A three-helix minibinder against a ribbon-helix-helix protein

The binder covers a largely helical surface of a ribbon-helix-helix domain-containing protein from an unclassified Exiguobacterium. Aromatic rings, leucines, isoleucines and methionines lie along this surface, interspersed with lysines and acidic residues.

Target sequence: MAASKSRANIYLPEEVHQWYKDRASNQGNTMSGLASFVLQKYMLETKYMEEDLPKFIEIAEKMGYEDPDGLIQVMKTMMEKTAGD

Starting binder, 75 residues: DLEDIVELAIIIARFFLREAFKVAKKGEKSRKKYRKAFRKYAKAVKKFFKENGLDKDIKRVEDYEEIFENIMDNN

Predicted structure:
């Protein structure tokens, strides 16, 4: 089974490579650390738009909650019910 | 439905992570407040998962906690 972290090799155009190297250095970070951070951010933003938000709305509608501002309250209520106290 | 509740809990955890990128650019006071909120949420979710024998899902939350702290510390 895979470890909790995986290594990937990525080929970058020289300009892109140098930009990330310089930016990471200015932050006191490694280039690989900055790149990992950027890849995680991209995944989270994309997954949010394409998967998580639609699924959240689908489940909320299944439970009778149609108010967008109330979706967080839906989750809070569900957590309270299933957690018991 | 337990599966739906687990999925919502995990989705909400990812909402916290997504928003953390924005909060990480804010002042220390805002970051501390947000960090406290996520930690409280994650603790409640892990307790719920533990009580229901969902050890694999606990691991998912623990991975998100690590990512979250890294986001908040590397502003």
């Amino acid at each position: 089974m895979a470890a909790s972290k995986s290594r990937a090799n990525i080929y970058l155009p020289e300009e892109v490579h140098q930009w990330y190297k310089d930016r990471a250095s200015n932050q006191g970070n490694t280039m690989s650390g900055l790149a990992s951070f950027v890849l995680q951010k991209y995944m989270l933003e994309t997954k949010y738009m394409e998967e998580d938000l639609p699924k959240f709305i689908e489940i909320a509608e299944k439970m009778g909650y149609e108010d967008p501002d109330g979706l967080i309250q839906v989750m809070k209520t569900m957590m309270e019910k299933t957690a018991g106290d | 439905d337990l599966e739906d509740i687990v999925e919502l809990a995990i989705i909400i955890a990812r909402f916290f992570l997504r928003e953390a990128f924005k909060v990480a650019k804010k002042g220390e006071k805002s970051r501390k407040k947000y960090r406290k909120a996520f930690r409280k949420y994650a603790k409640a979710v892990k307790k719920f998962f533990k009580e229901n024998g969902l050890d694999k899902d606990i691991k998912r939350v623990e991975d998100y906690e690590e990512i979250f702290e890294n986001i908040m510390d590397n502003n």

All structures and outcomes here are computed rather than measured, and real binding may differ.

At the start, the binder's first helix supplies most of the interface. Its L8, I11, I12 and F15 gather around target F56, while its D4, R14 and R18 form salt bridges with target K62, D52 and E45, respectively. Each variant is made from the best design so far, called the reference, and every replacement is in the binder.

The predicted effect of E to K at position 19 on binding, judged against the starting design, is an improvement. Neither side chain at this first-helix position holds a steady contact with the target. Further along the helix, however, binder E7 gains target I59, and binder L8 reaches target M63 and L71. The charge reversal may therefore help indirectly, by changing how the helix sits. K19 is carried forward.

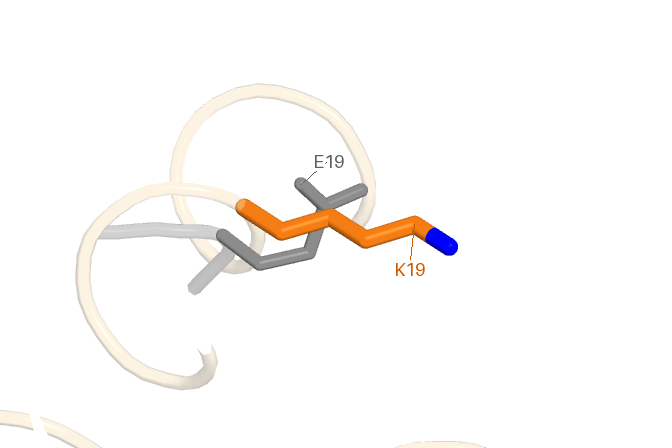
E to K at position 19, with the old side chain gray and the new one orange; target residues, blue in close-ups, are too distant to appear. In every panel, a dashed line is a polar contact in that particular model; the text goes by what most predictions agree on, which may be fewer bonds.

For K to H at position 40 with A to T at position 44, the prediction is a setback. In the reference, these second-helix residues both touch target E80, the lysine through a salt bridge, and the alanine also meets target M79. Neither new residue keeps a steady contact, and the binder shifts. Lost charge pairing or added bulk could be responsible. The reference stays.

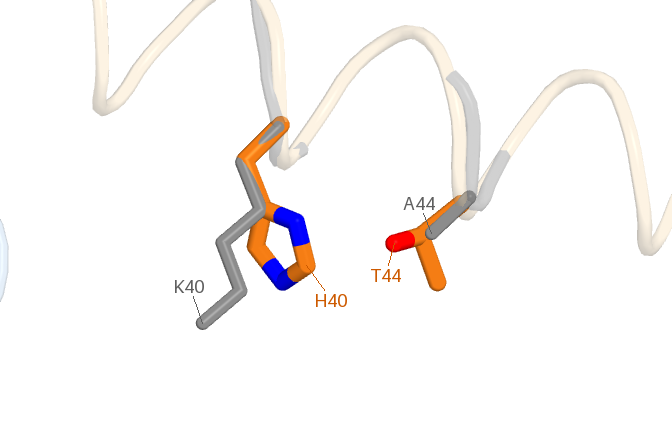
K to H at position 40 and A to T at position 44, with the old binder laid onto the new pose.

With K to R at position 33 and N to F at position 74, the binder is expected to hold the target more tightly. Position 33 has no lasting contact either way. Near the binder's end, N74 touches only target F37, whereas F74 also lies against target Q27, N29 and L34, and binder N75 gains a hydrogen bond to target N29. The ring's wider coverage is the likelier cause, though it is not tested alone. Both replacements are kept.

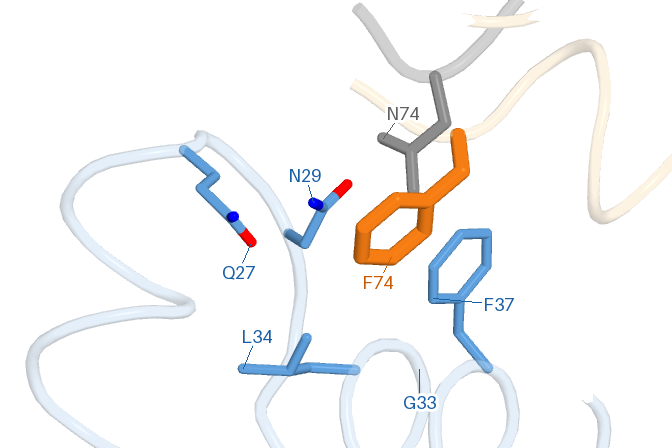
N to F at position 74, with target Q27, N29, L34 and F37.

The variant with Y to F at position 34 is set against the reference, and its modelled binding is inferior. This second-helix position makes no steady target contact with or without its hydroxyl. Binder A44 loses target E80, but the contacts do not explain why. The tyrosine stays.

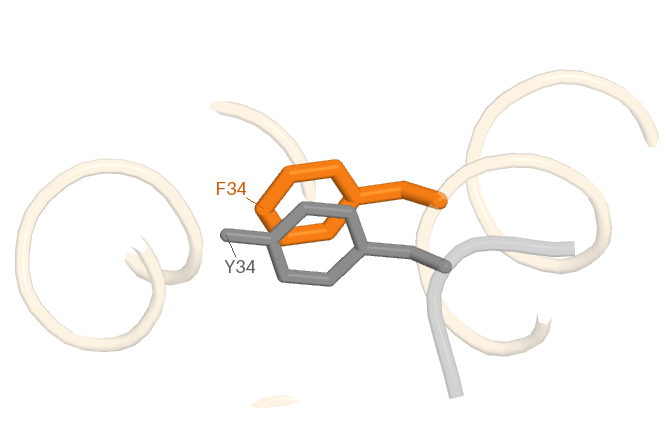
Y to F at position 34, with no target residue near enough to draw.

The binder carrying I to V at position 67 roughly matches the reference in predicted binding. Both side chains reach target Q40 from the third helix, so that contact seems to tolerate one less carbon. Binder E7 loses target K55 and I59 without evident cost. The reference is unchanged.

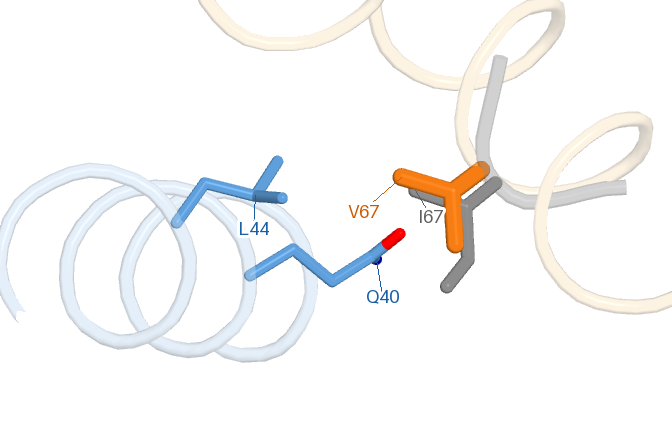
I to V at position 67, with target Q40 and L44.

The computed effect of D to Y at position 4, A to L at position 9 and F to I at position 48 is a large reduction in binding. Tyrosine still touches target I59 and K62 but cannot form the aspartate's salt bridge. Leucine loses the alanine's glancing contact with target M75 and M79, and isoleucine loses the ring's hold on target M79 and T82. The binder shifts, and its L8 leaves target L71 and M75. No single replacement can be blamed, and none is kept.

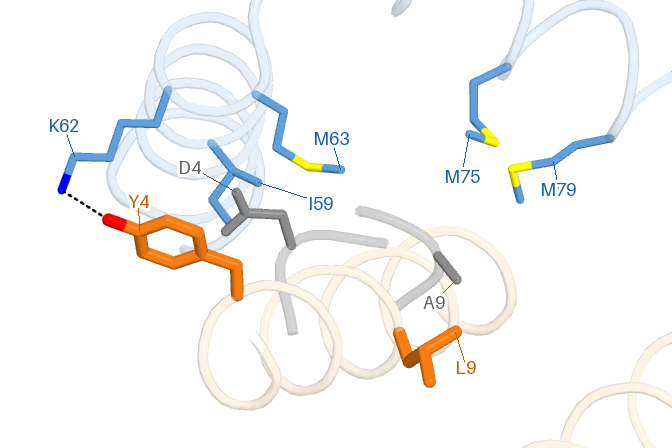
D to Y at position 4 and A to L at position 9, with target I59, K62, M75 and M79.

For F to M at position 15 with L to A at position 17, the modelled result is a setback. Binder F15 spans target Y48, F56 and I72, while methionine retains only Y48. Alanine still touches target L44, though with less surface to offer than leucine. Thinner hydrophobic packing along the first helix is a plausible cause, and the pair is dropped.

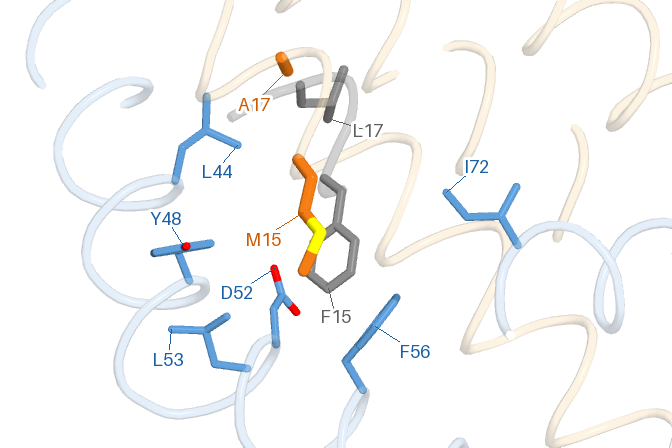
F to M at position 15 and L to A at position 17, with target L44, Y48, F56 and I72.

Once F to E at position 16, R to I at position 18 and K to R at position 59 are made, the binder is predicted to bind more tightly. Binder F16 merely rests against target K76, whereas glutamate adds a salt bridge. Isoleucine gives up the arginine's bridge to target E45 but keeps target Y48 and adds L44. Position 59 has no steady contact. The first two changes look chemically well matched, an acid beside a lysine and a hydrocarbon beside a leucine, but the credit cannot be divided. All three enter the reference.

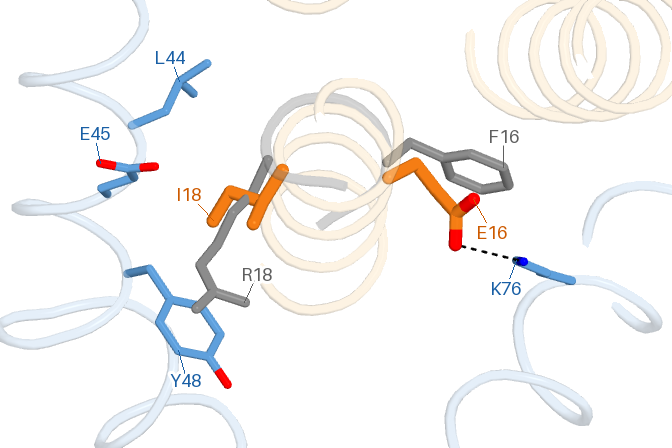
F to E at position 16 and R to I at position 18, with target L44, E45, Y48 and K76.

Set against the reference, the variant with K to R at position 26 is about equal in computed binding. This loop position keeps its positive charge and engages the target in neither form. The replacement is not adopted.

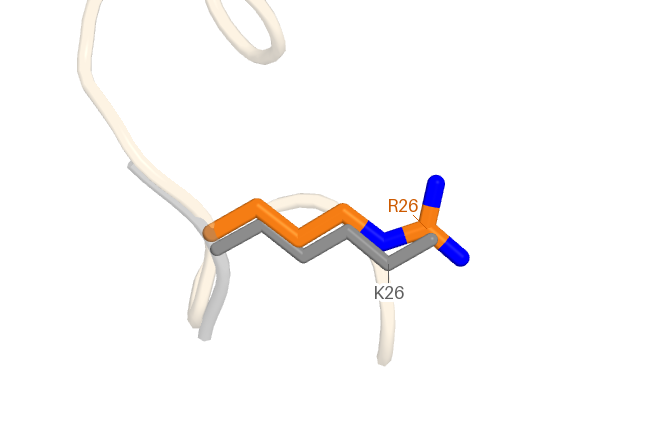
K to R at position 26, with no target residue in range.

The binder carrying K to R at position 26, G to S at position 27 and Y to F at position 34 is expected to bind about as well as the reference. None of these positions has a steady target contact before or after. The earlier cost of F34 does not appear here, so its effect seems to depend on the surrounding sequence. The reference stands.

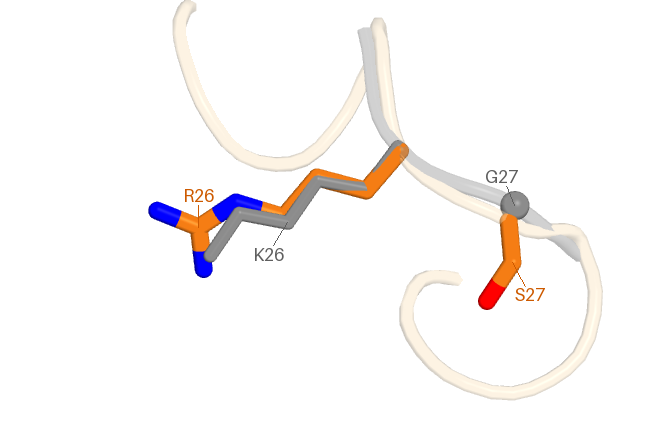
K to R at position 26 and G to S at position 27, with no target residue nearby.

The effect of L to F at position 8 with L to Y at position 17 is a large reduction in predicted binding. Binder L8 normally nestles among target F56, I59, M63, L71 and M75, and binder L17 meets target L44. The variant cannot be placed reliably on the target, so its contacts are unknown. Crowding by one or both rings is only a guess. Both leucines stay.

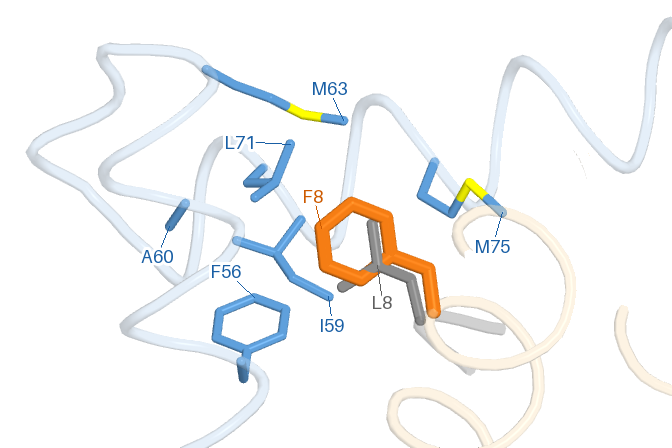
L to F at position 8, with target F56, I59, M63, L71 and M75.

For E to F at position 16, L to A at position 17 and I to L at position 18, the prediction is a severe setback. Position 16 loses target K76, salt bridge included. Alanine still reaches target L44, and the new leucine keeps target L44 and Y48 while adding E45. Elsewhere, binder F15, K40 and Y41 lose target I72, E80 and K76, respectively. This fits a useful role for the glutamate, although the shortened position 17 may share the blame. Nothing is carried forward.

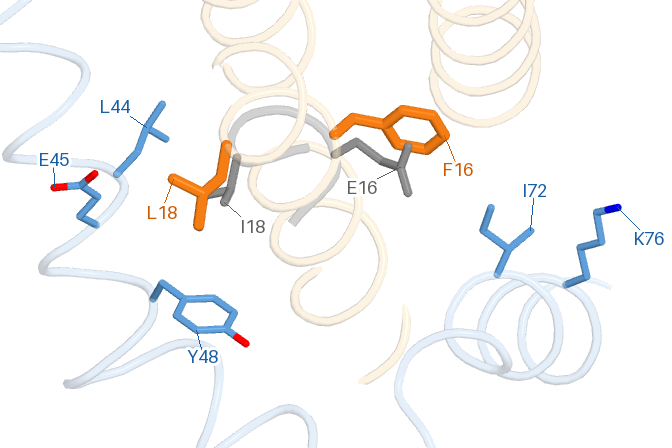
E to F at position 16 and I to L at position 18, with target L44, E45, Y48 and K76.

With F to M at position 15 and I to L at position 18, the modelled binder holds the target much as before. Methionine keeps target Y48 and F56 but loses D52 and I72. Leucine adds target E45, and binder D1 gains a salt bridge to target K62. Methionine is thus tolerated in this setting, which casts suspicion on its earlier partner, alanine at position 17, though the reference has changed since then. Neither replacement is adopted.

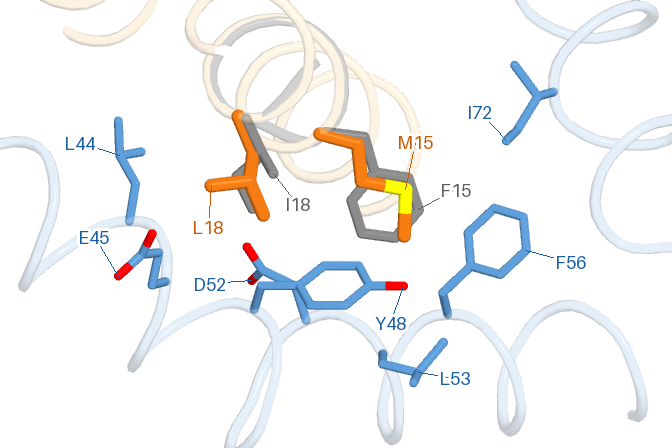
F to M at position 15 and I to L at position 18, with target L44, E45, Y48 and F56.

The variant with E to P at position 7, F to Y at position 48 and I to V at position 67 is far inferior to the reference in predicted binding. Proline only grazes target K55 and I59, where glutamate rested. Tyrosine keeps target M79, while valine only brushes target Q40 and L44. Since the valine was neutral alone, suspicion falls on the others: proline can disrupt a helix, and tyrosine brings a polar group to a nonpolar contact. The reference stays.

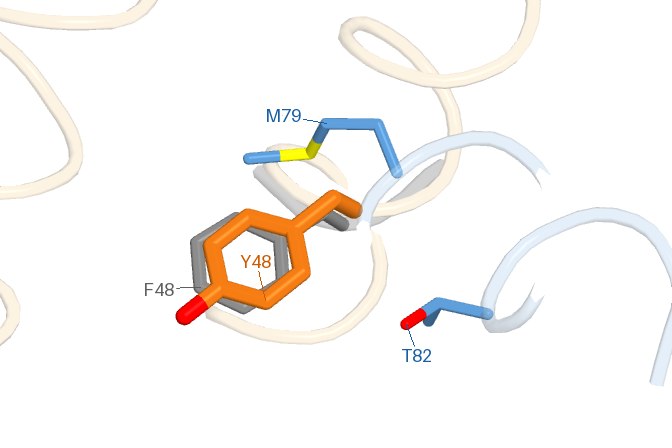
F to Y at position 48, with target M79 and T82.

The binder carrying R to K at position 14 and F to T at position 21 roughly matches the reference in computed binding. Lysine loses target L44 but preserves the salt bridge to target D52, still near the like charge of target K47. Threonine also loses L44 while keeping target F37 and K41. The retained contacts, perhaps helped by a new bridge from binder D1 to target K62, appear sufficient. The pair is not kept.

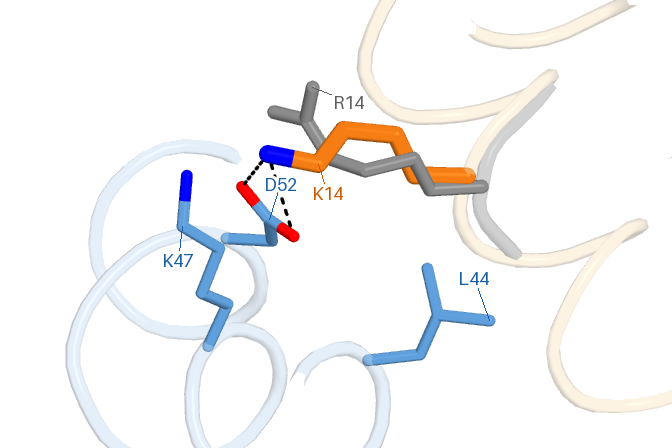
R to K at position 14, with target L44, K47 and D52.

The expected effect of F to L at position 15, K to A at position 47 and F to L at position 48 is a large reduction in binding. Position 15 keeps only target Y48. Alanine loses the lysine's hydrogen bond to the backbone of target A83, while position 48 still meets target M79. Binder K19 also comes near target K76, a like charge. Losses on both helices may add up, and the reference is retained.

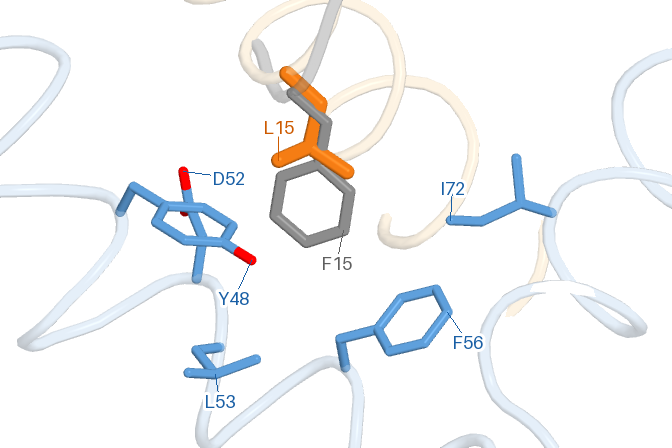
F to L at position 15, with target Y48, D52, F56 and I72.

For D to L at position 4, A to D at position 44 and I to V at position 71, the computed result is a major setback. Leucine keeps target I59 but forfeits the bridge to target K62. The new aspartate lies against target M79 and E80, where it probably meets repulsion from the glutamate. Valine touches target F37 more fully than isoleucine did. The charge changes are the likelier culprits, and all three are discarded.

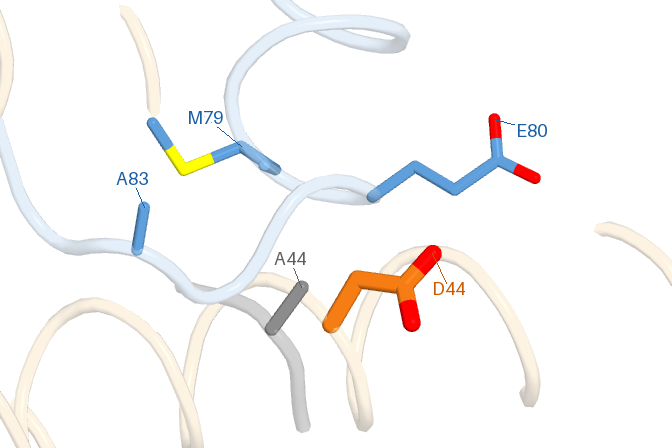
A to D at position 44, with target M79, E80 and A83.

With L to M at position 8, F to W at position 48 and F to V at position 74, the binder is predicted to bind more loosely. Methionine retains all the leucine's partners, and tryptophan adds target T82 to M79. Valine keeps target F37 but loses N29 and L34. That loss agrees with the earlier gain when F74 arrived, although the other replacements may contribute. None is kept.

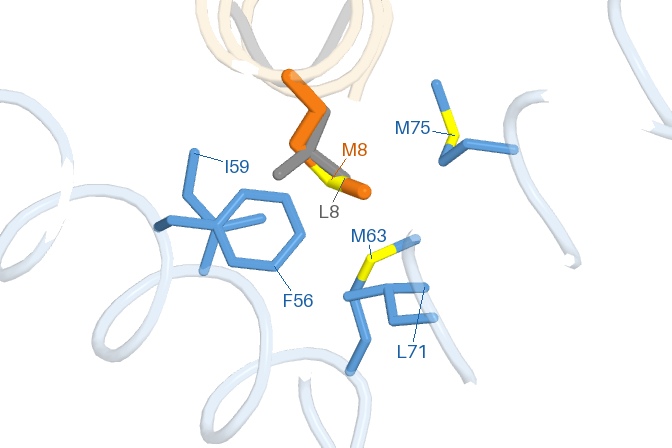
L to M at position 8, with target F56, I59, M63, L71 and M75.

The best design overall carries E16, I18, K19, R33, R59 and F74. It is predicted to bind far better than the start, with a confidently modelled interface.

Final sequence: DLEDIVELAIIIARFELIKAFKVAKKGEKSRKRYRKAFRKYAKAVKKFFKENGLDKDIRRVEDYEEIFENIMDFN

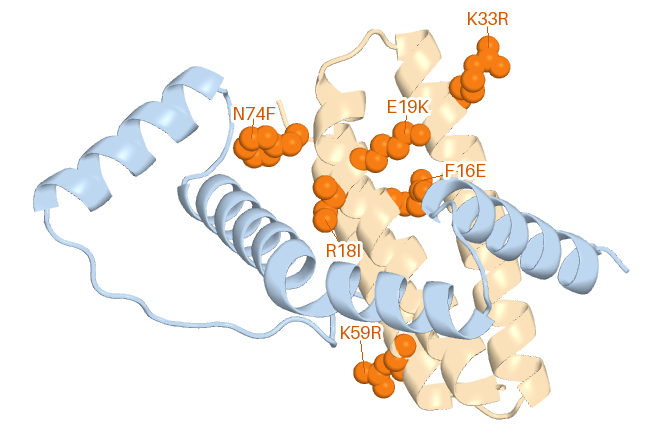
The final complex, with the target pale blue, the binder pale orange and side chains that differ from the start as orange spheres.

The predictions favor a first helix with a hydrophobic face: leucine at position 8 among target F56, I59, M63, L71 and M75, isoleucines at 11 and 12, phenylalanine at 15 (or methionine in some settings), leucine at 17, and isoleucine or leucine at 18 by target L44 and Y48. Around it they favor complementary charges, with acids at binder positions 4 and 16 facing target K62 and K76, and a base at 14 facing target D52. Lysine at 19 helps without a steady contact.

Beyond that helix, the favored binder has lysine at 40 and alanine at 44 beside target E80, lysine at 47 by target A83, phenylalanine at 48 on target M79, and phenylalanine at 74 across target N29, L34 and F37. Because most replacements come in groups, the warnings are tentative: the predictions disfavor proline in the first helix, aromatic rings at 8 and 17 together, alanine at 17, a larger or acidic residue at 44, and loss of the acids at 4 and 16.